Binding a Microbacteriaceae PKD domain-containing protein with a minibinder

One tryptophan stands out in this site, the only residue there to sit in a helix among strands and loops. It belongs to the target, a PKD domain-containing protein from Microbacteriaceae.

Target sequence: MVVGLPTNFYADAQTSVVSTTLLGTPAEVRFTPVSFIWDHGDGSTITSGTGGATWASLGLPEFSETATSHVFDRAGDYTISLTILYSAEYRIGGGAWQALAGTVPSTSPPLTASAKAAKTVLVADDCGRRRISPGC

Starting binder, 66 residues: GLSAEKQERIRNIIQRILESSNEYMFKMMVEAASKGKEKFPYKKTDPKQMQADLKEFFEALAKALQ

Here is the predicted structure of the unmutated complex.
Amino acid sequence: MVVGLPTNFYADAQTSVVSTTLLGTPAEVRFTPVSFIWDHGDGSTITSGTGGATWASLGLPEFSETATSHVFDRAGDYTISLTILYSAEYRIGGGAWQALAGTVPSTSPPLTASAKAAKTVLVADDCGRRRISPGC
Amino acid sequence: GLSAEKQERIRNIIQRILESSNEYMFKMMVEAASKGKEKFPYKKTDPKQMQADLKEFFEALAKALQ
């Protein structure tokens, strides 16, 4: 991660259906992700309506700001987590989906990553204060 | 409507179904210029536990709607 530039966070979370059989009849639950809560480990928490996507999938240059990006102000190691809120629906016998009230949270395992300052092209302060030479 | 106690019980069963059914509930990936991608470890599913929790859910739902 580069200090002062957007880091693009994204998650692969999709609507899913799980099913069982009750007395020969299908019974199903559908989970839909509806909110994404990003904890960046630097005191910042943001909420997005989507899980985001790669810069390439969004048609954006690297370091572009996205709906799920974050800018770290300081170099260091950060512990990042994602909590997704899911809505749930059920149906029996292939009927209409019935909504369940509220949402249920699920939190990711932590991701540990380092933020580092961007380096200049030139080598070390010694070379920057002296005449530039081919070996510096 | 359901009472707050019945809603909380149903919510807890639904959360167990969610936790036992999603093999890849989250992949959190970090993009940086010229850097590789980082991924969370995959969560393994538990299909037998998921089936038991589904049946418990529909039983609890049927009782709550009586």

All structures and outcomes here were computed, and none was measured. The binder met the target with two helices, a strand and connecting loops. Each design mutated the current lead, initially the starting binder, and was compared with it.

Design 1. M28V and S34R changed two binder loop residues. Met28 had packed against target Trp38, Ile80, Ser81 and Leu111, while Ser34 had grazed target Glu62. The predicted outcome was a greatly destabilized complex. No reliable pose emerged, leaving the cause uncertain, although valine may have been too short for methionine's hydrophobic patch.

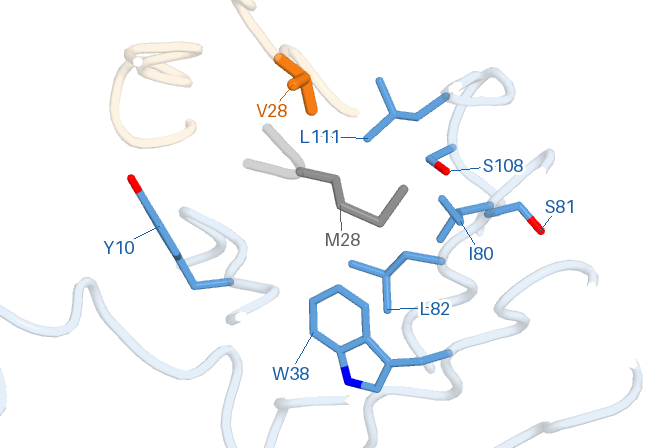
M28V near target Trp38, Ile80 and Leu111, overlaid on the earlier pose, with the old side chain gray, the new one orange and target residues blue. Dashes in these pictures mark polar contacts in a single prediction; the text follows the consensus of the predictions, so the two can differ.

Design 2. I17W and F26S replaced the binder's first-helix Ile17, which lay against target Phe31, and loop Phe26, which covered target Leu82, Ile84 and Ser108. After these mutations, the binder showed a large predicted loss in affinity. Trp17 only brushed target Phe31, and Ser26 only brushed target Tyr86. Both positions had given up hydrophobic packing, a likely cause.

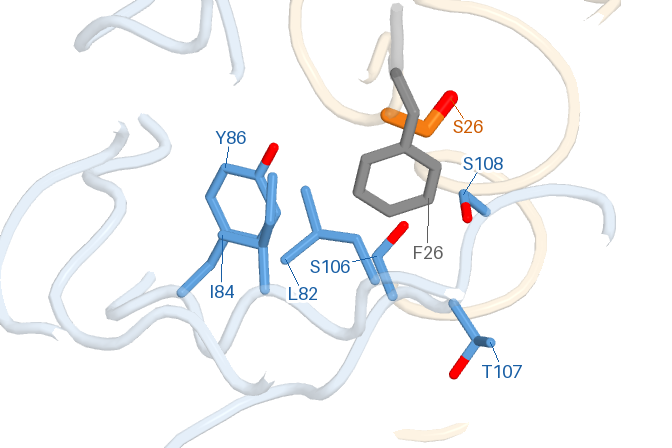
F26S beside target Leu82, Ile84, Tyr86 and Ser108.

Design 3. R11T and L54M altered both binder helices. Arg11 had hydrogen-bonded to the backbone of target Thr103, and Leu54 had rested on target Val18, Ser19, Thr20 and Val29. As modeled, the pair appeared to leave binding about the same, and the lead was kept. Thr11 lost the bond, while Met54 retained leucine's contacts and added target Glu28. Either both changes were mild or they offset each other.

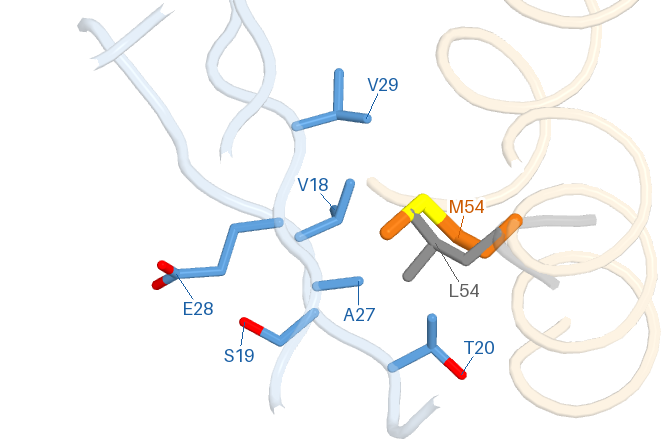
L54M beside target Val18, Thr20, Glu28 and Val29.

Design 4. I17P and L54I revisited binder Ile17, on target Phe31, and binder Leu54, on target Val18 to Thr20 and Val29. In predicted binding, this variant was severely impaired. Pro17 hardly reached target Phe31, and Ile54 lost target Val29. Proline lacks the backbone NH that a helix uses for hydrogen bonding, so it may also have distorted the first helix.

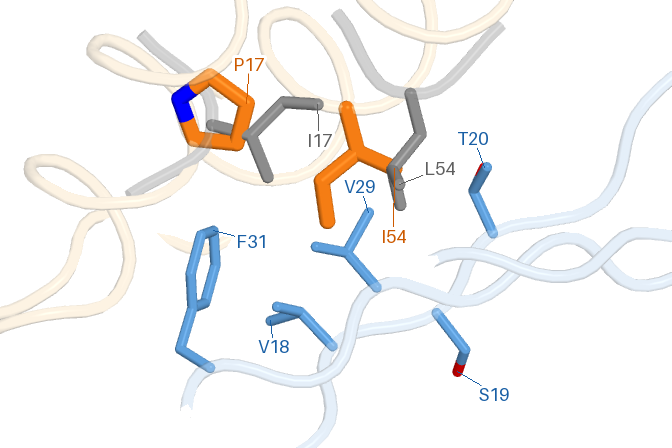
L54I and I17P with target Val18, Thr20, Val29 and Phe31.

Design 5. Q15R and I17N both fell in the binder's first helix, where Gln15 had bonded to the backbone of target Pro105 and Ile17 had met target Phe31. The variant's computed affinity was much lower than the lead's. It had no dependable pose to inspect. Polar asparagine plausibly suited the aromatic surface poorly, but Arg15 could have contributed.

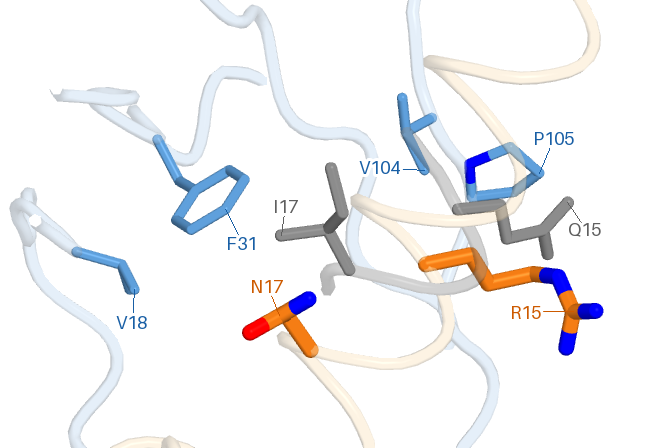
Q15R and I17N near target Phe31, Val104 and Pro105.

Design 6. M28L and Q51E replaced binder Met28, on the target patch around Trp38 and Ile80, and second-helix Gln51, which bonded to target Thr20 and the Ser19 backbone. This mutant looked like a step backward in the prediction. Leu28 kept only target Trp38, and Glu51 only the bond to target Thr20. Leucine may have lacked methionine's reach, and glutamate lacks glutamine's amide donor.

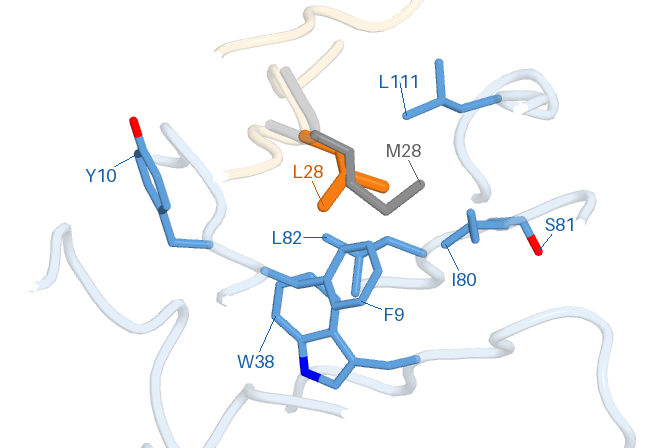
M28L among target Trp38, Ile80, Ser81 and Leu111.

Design 7. S34G and Y42F changed the binder loop residues Ser34, which skimmed target Glu62, and Tyr42, which had no lasting target contact. The predicted outcome was a more stable complex, and this design became the current lead, carrying both mutations forward. The Gly34 backbone hydrogen-bonded to target Glu62, and Phe42 packed against target Ser108 and Pro109. Glycine's flexibility or the loss of tyrosine's hydroxyl may have helped the loop settle.

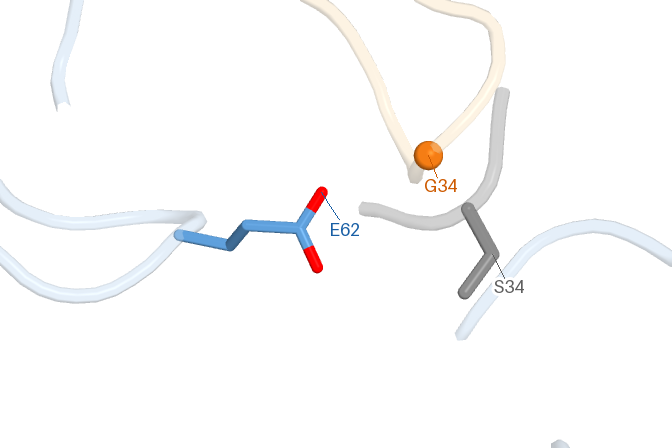
S34G beside target Glu62.

Design 8. R11Q and E31I came next. In the new lead, binder Arg11 touched target Leu100 and bonded to the Ala101 and Thr103 backbones. Binder Glu31, in the strand, paired backbones with target Asn8, hydrogen-bonded to Asn8 and Trp55, and touched Tyr10 and Thr54. After the mutations, predicted affinity fell. Gln11 kept only the bond to target Ala101. Ile31 lay against target Met1, Phe9 and Leu111, packing that apparently could not replace the lost polar network.

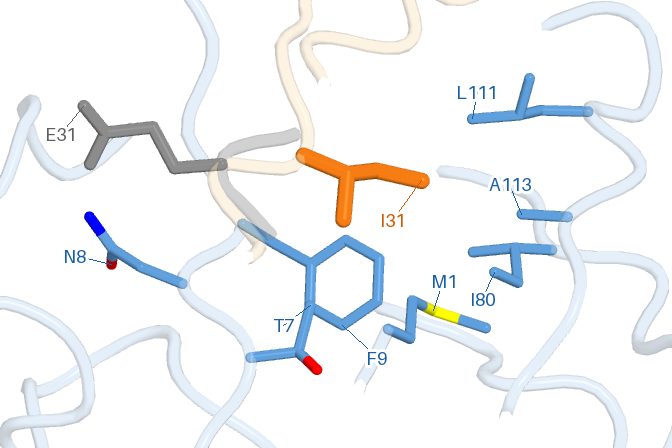
E31I near target Met1, Asn8, Phe9 and Leu111.

Design 9. I10V and F58H replaced the binder's first-helix Ile10, on target Tyr90, and second-helix Phe58, which spanned target Val18 to Thr20, Leu22 and Ala27 to Val29. In the model, they appeared to impair binding greatly. Val10 still touched target Tyr90. His58 bonded to the backbones of target Leu22 and Thr25 but left Val18 and Val29, suggesting that a polar ring was a poor substitute on this surface.

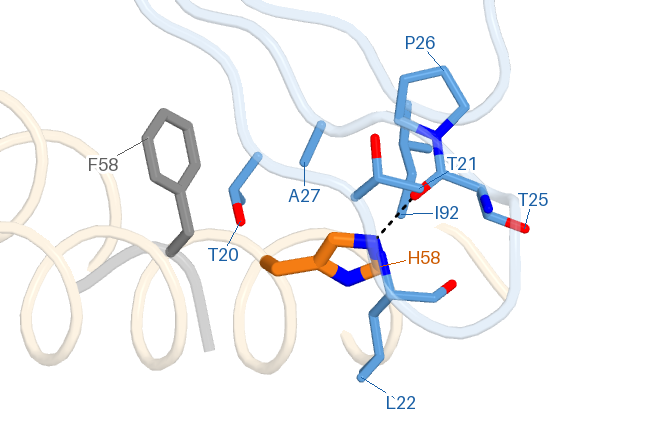
F58H beside target Thr20, Leu22, Thr25 and Ala27.

Design 10. K37P and F40A changed binder loop residues Lys37, on target Tyr10, and Phe40, on target Ile80, Ser81 and Ser108 to Leu111. For predicted binding, this variant was worse. Pro37 preserved the contact with target Tyr10, whereas Ala40 barely reached target Leu111. Removing the ring probably uncovered hydrophobic surface, though proline may also have constrained the loop.

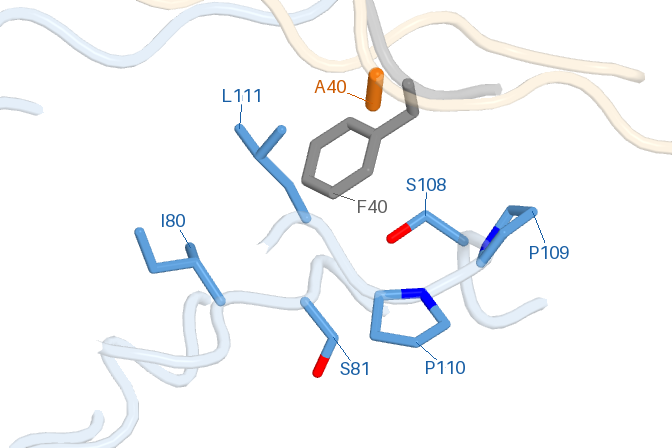
F40A near target Ile80, Pro109, Pro110 and Leu111.

Design 11. A33F and K55S replaced binder loop Ala33, against target Phe63, and second-helix Lys55, which lightly touched target Thr20 to Leu22. Computed affinity was far below the lead's. Phe33 kept target Phe63 and added Val2, Val121, Asp125 and Ile132, while Ser55 grazed target Thr20. These contacts did not explain the loss, although the binder's first helix did lose some packing on target Tyr90 and Leu100.

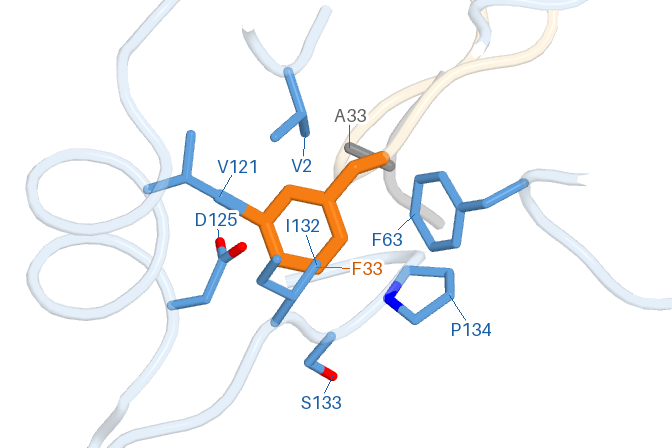
A33F among target Val2, Phe63, Val121 and Ile132.

Design 12. R11L and N22S altered the binder's first helix, where Arg11 bonded to the target's Ala101 and Thr103 backbones and Asn22 just reached target Ser106. The prediction made this mutant look like a setback. Leu11 packed on target Gly102 and Val104 without hydrogen bonds, and Ser22 had no stable contact. The missing bonds may have mattered, but design 3 had tolerated losing arginine.

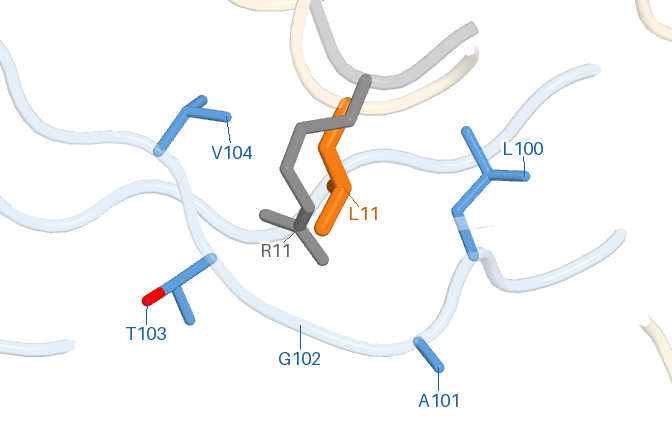
R11L beside target Ala101, Gly102, Thr103 and Val104.

Design 13. F26D and E59D replaced binder Phe26, on target Ala13, Leu82, Ile84 and Ser108, and second-helix Glu59, on target Leu22. The predicted result was a much less stable complex. The pose shifted, with Asp26 bonding to target Ser106 and Thr107, and Asp59 to target Thr20. As with serine in design 2, a small polar residue probably could not replace the ring's packing.

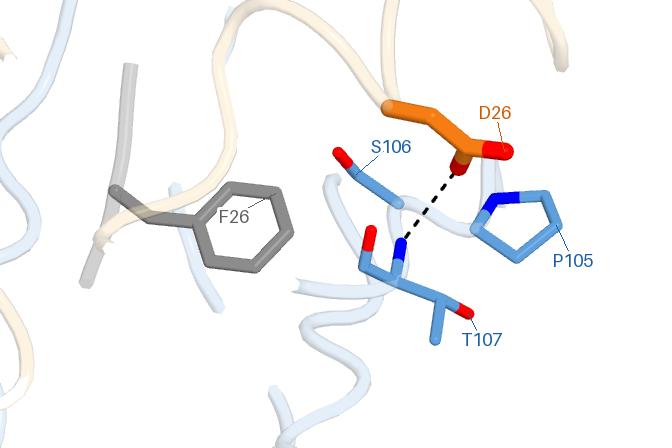
F26D near target Pro105, Ser106 and Thr107, with the earlier binder overlaid on the variant's pose.

Design 14. A32I and F42M changed binder loop residues Ala32, against target Met1, and Phe42, against target Ser108 and Pro109. Afterward, the binder showed a predicted drop in affinity. Ile32 still touched only target Met1, and Met42 made no persistent contact. The added bulk seemed to gain nothing, while the flexible methionine failed to take over the ring's packing.

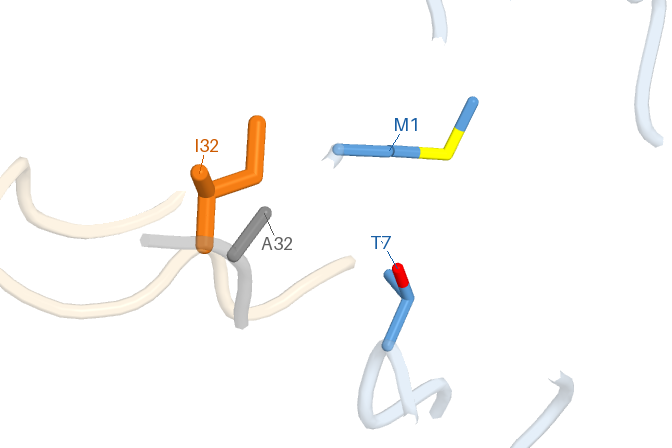
A32I beside target Met1 and Thr7.

Design 15. K37P and F58L replaced binder Lys37, on target Tyr10, and binder Phe58, which stretched across the target from Val18 to Val29. Modeled together, they appeared to weaken binding sharply. Pro37 lost target Tyr10, and Leu58 retained only target Leu22 and Ala27. Hydrophobicity alone was probably insufficient at position 58 without a broad ring.

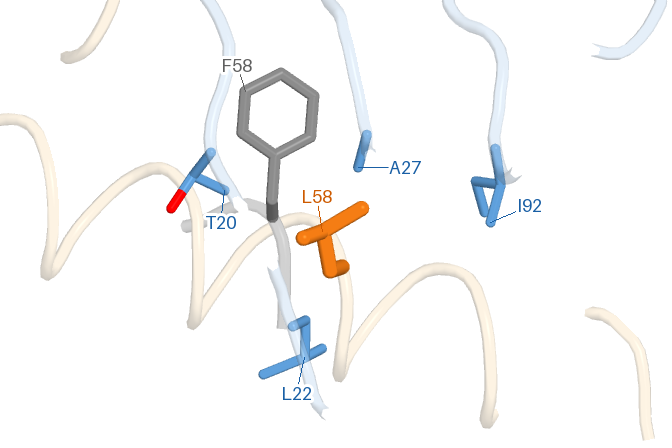
F58L near target Thr20, Leu22 and Ala27, with the earlier binder superimposed on the variant's pose.

Design 16. F40Y and F58H made two binder rings more polar. Phe40 had covered the target patch around Ile80 and Leu111, and Phe58 the one around Val18 and Leu22. Predicted binding was heavily impaired. Tyr40 kept only target Leu111, while His58 touched target Val18 and bonded through its backbone to Thr20. Both rings lost packing, and the echo of design 9 cast suspicion on histidine.

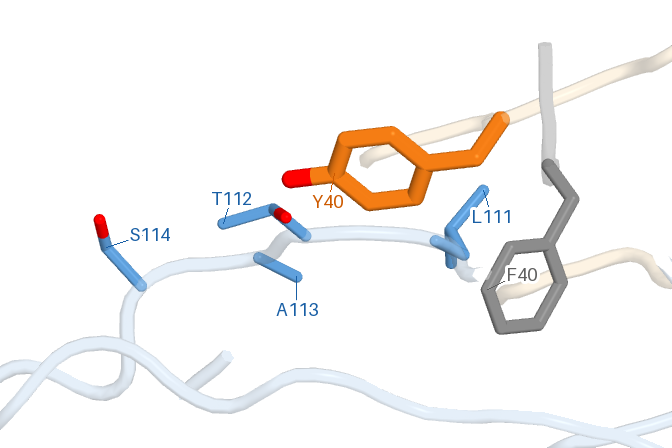
F40Y near target Leu111, Thr112 and Ala113, with the earlier binder placed on the variant's pose.

Design 17. E31I and K37R replaced binder Glu31, bonded to target Asn8 and Trp55, and binder Lys37, packed on target Tyr10. This variant's expected affinity was lower than the lead's. The pose moved, Ile31 met target Phe9 and Trp38, and Arg37 hydrogen-bonded to target Tyr10. As in design 8, losing glutamate's hydrogen bonds and strand pairing was the likely cost.

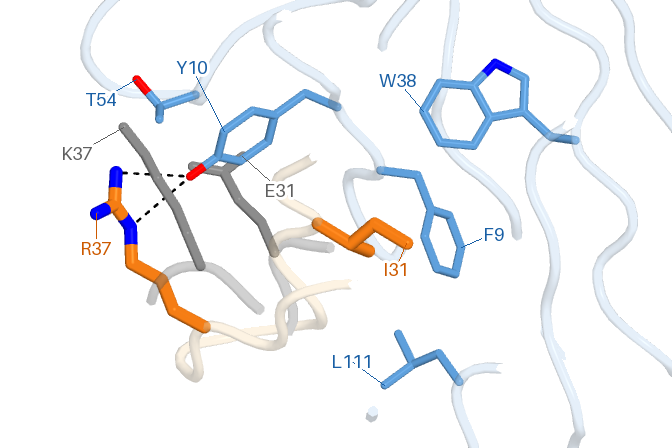
E31I and K37R near target Phe9, Tyr10 and Trp38, with the earlier binder overlaid on the variant's pose.

Design 18. N22K and A32P changed binder Asn22, at the fringe of target Ser106, and binder Ala32, against target Met1. In the prediction this mutant looked like an improvement, and it became the lead. Lys22 bonded to the backbone of target Thr107, and Pro32 packed against target Trp55 and Phe63. Lysine's reach and proline's fit against aromatic rings may have outweighed the losses, which included binder Gly34's bond to target Glu62 and binder Lys27's pairing with target Asp12.

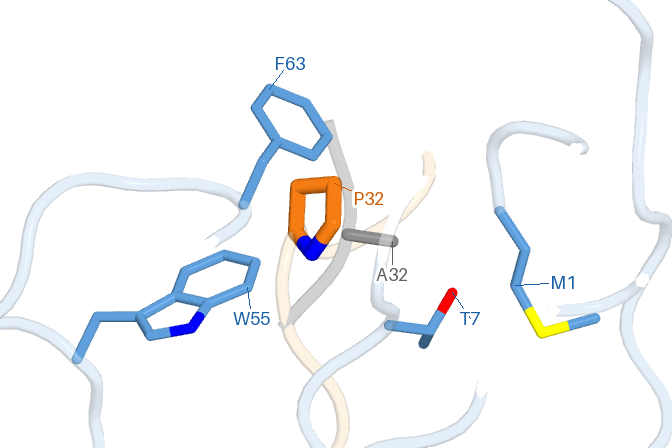
A32P among target Met1, Thr7, Trp55 and Phe63.

Design 18 was the best overall, carrying N22K, A32P, S34G and Y42F. Its interface was modeled with confidence, and its predicted binding was far better than the starting binder's.

Final sequence: GLSAEKQERIRNIIQRILESSKEYMFKMMVEPAGKGKEKFPFKKTDPKQMQADLKEFFEALAKALQ

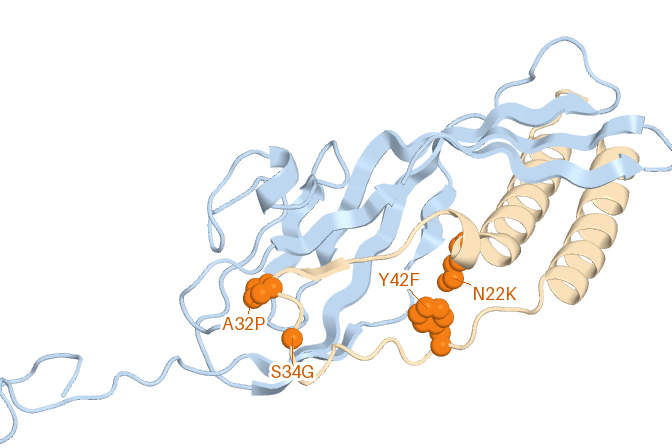
The whole final complex, with the target pale blue, the binder pale orange and side chains that differ from the start as orange spheres.

Because mutations came in pairs, preferences at single positions remained inferences. The predictions favored hydrophobic cover on the target's strands: binder Phe58 across target Val18, Leu22 and Val29, binder Phe26 on target Leu82 and Ile84, binder Met28 on target Trp38 and Ile80, and binder Ile17 on target Phe31. Binder Ile14 and Leu18, never varied, also packed around target Phe31. Phenylalanine was favored at binder position 40 too, though it finally touched only target Leu111.

The predictions also favored a binder strand paired with target Asn8 and Tyr10, with Glu31 supplying hydrogen bonds and Pro32 resting on target Trp55 and Phe63. Long polar side chains at binder positions 11, 15 and 22 reached the target backbone between Ala101 and Thr107, although position 11 showed some latitude. Gly34 and Phe42 arrived with a predicted gain, but their new contacts did not persist in the final model.

The predictions argued against smaller or more polar residues at binder positions 26, 40 and 58, branched ones at 28, isoleucine at 31, a large ring at 33, and tryptophan, proline or asparagine at 17. New hydrogen bonds did not rescue designs that gave up the packing of Phe26 or Phe58.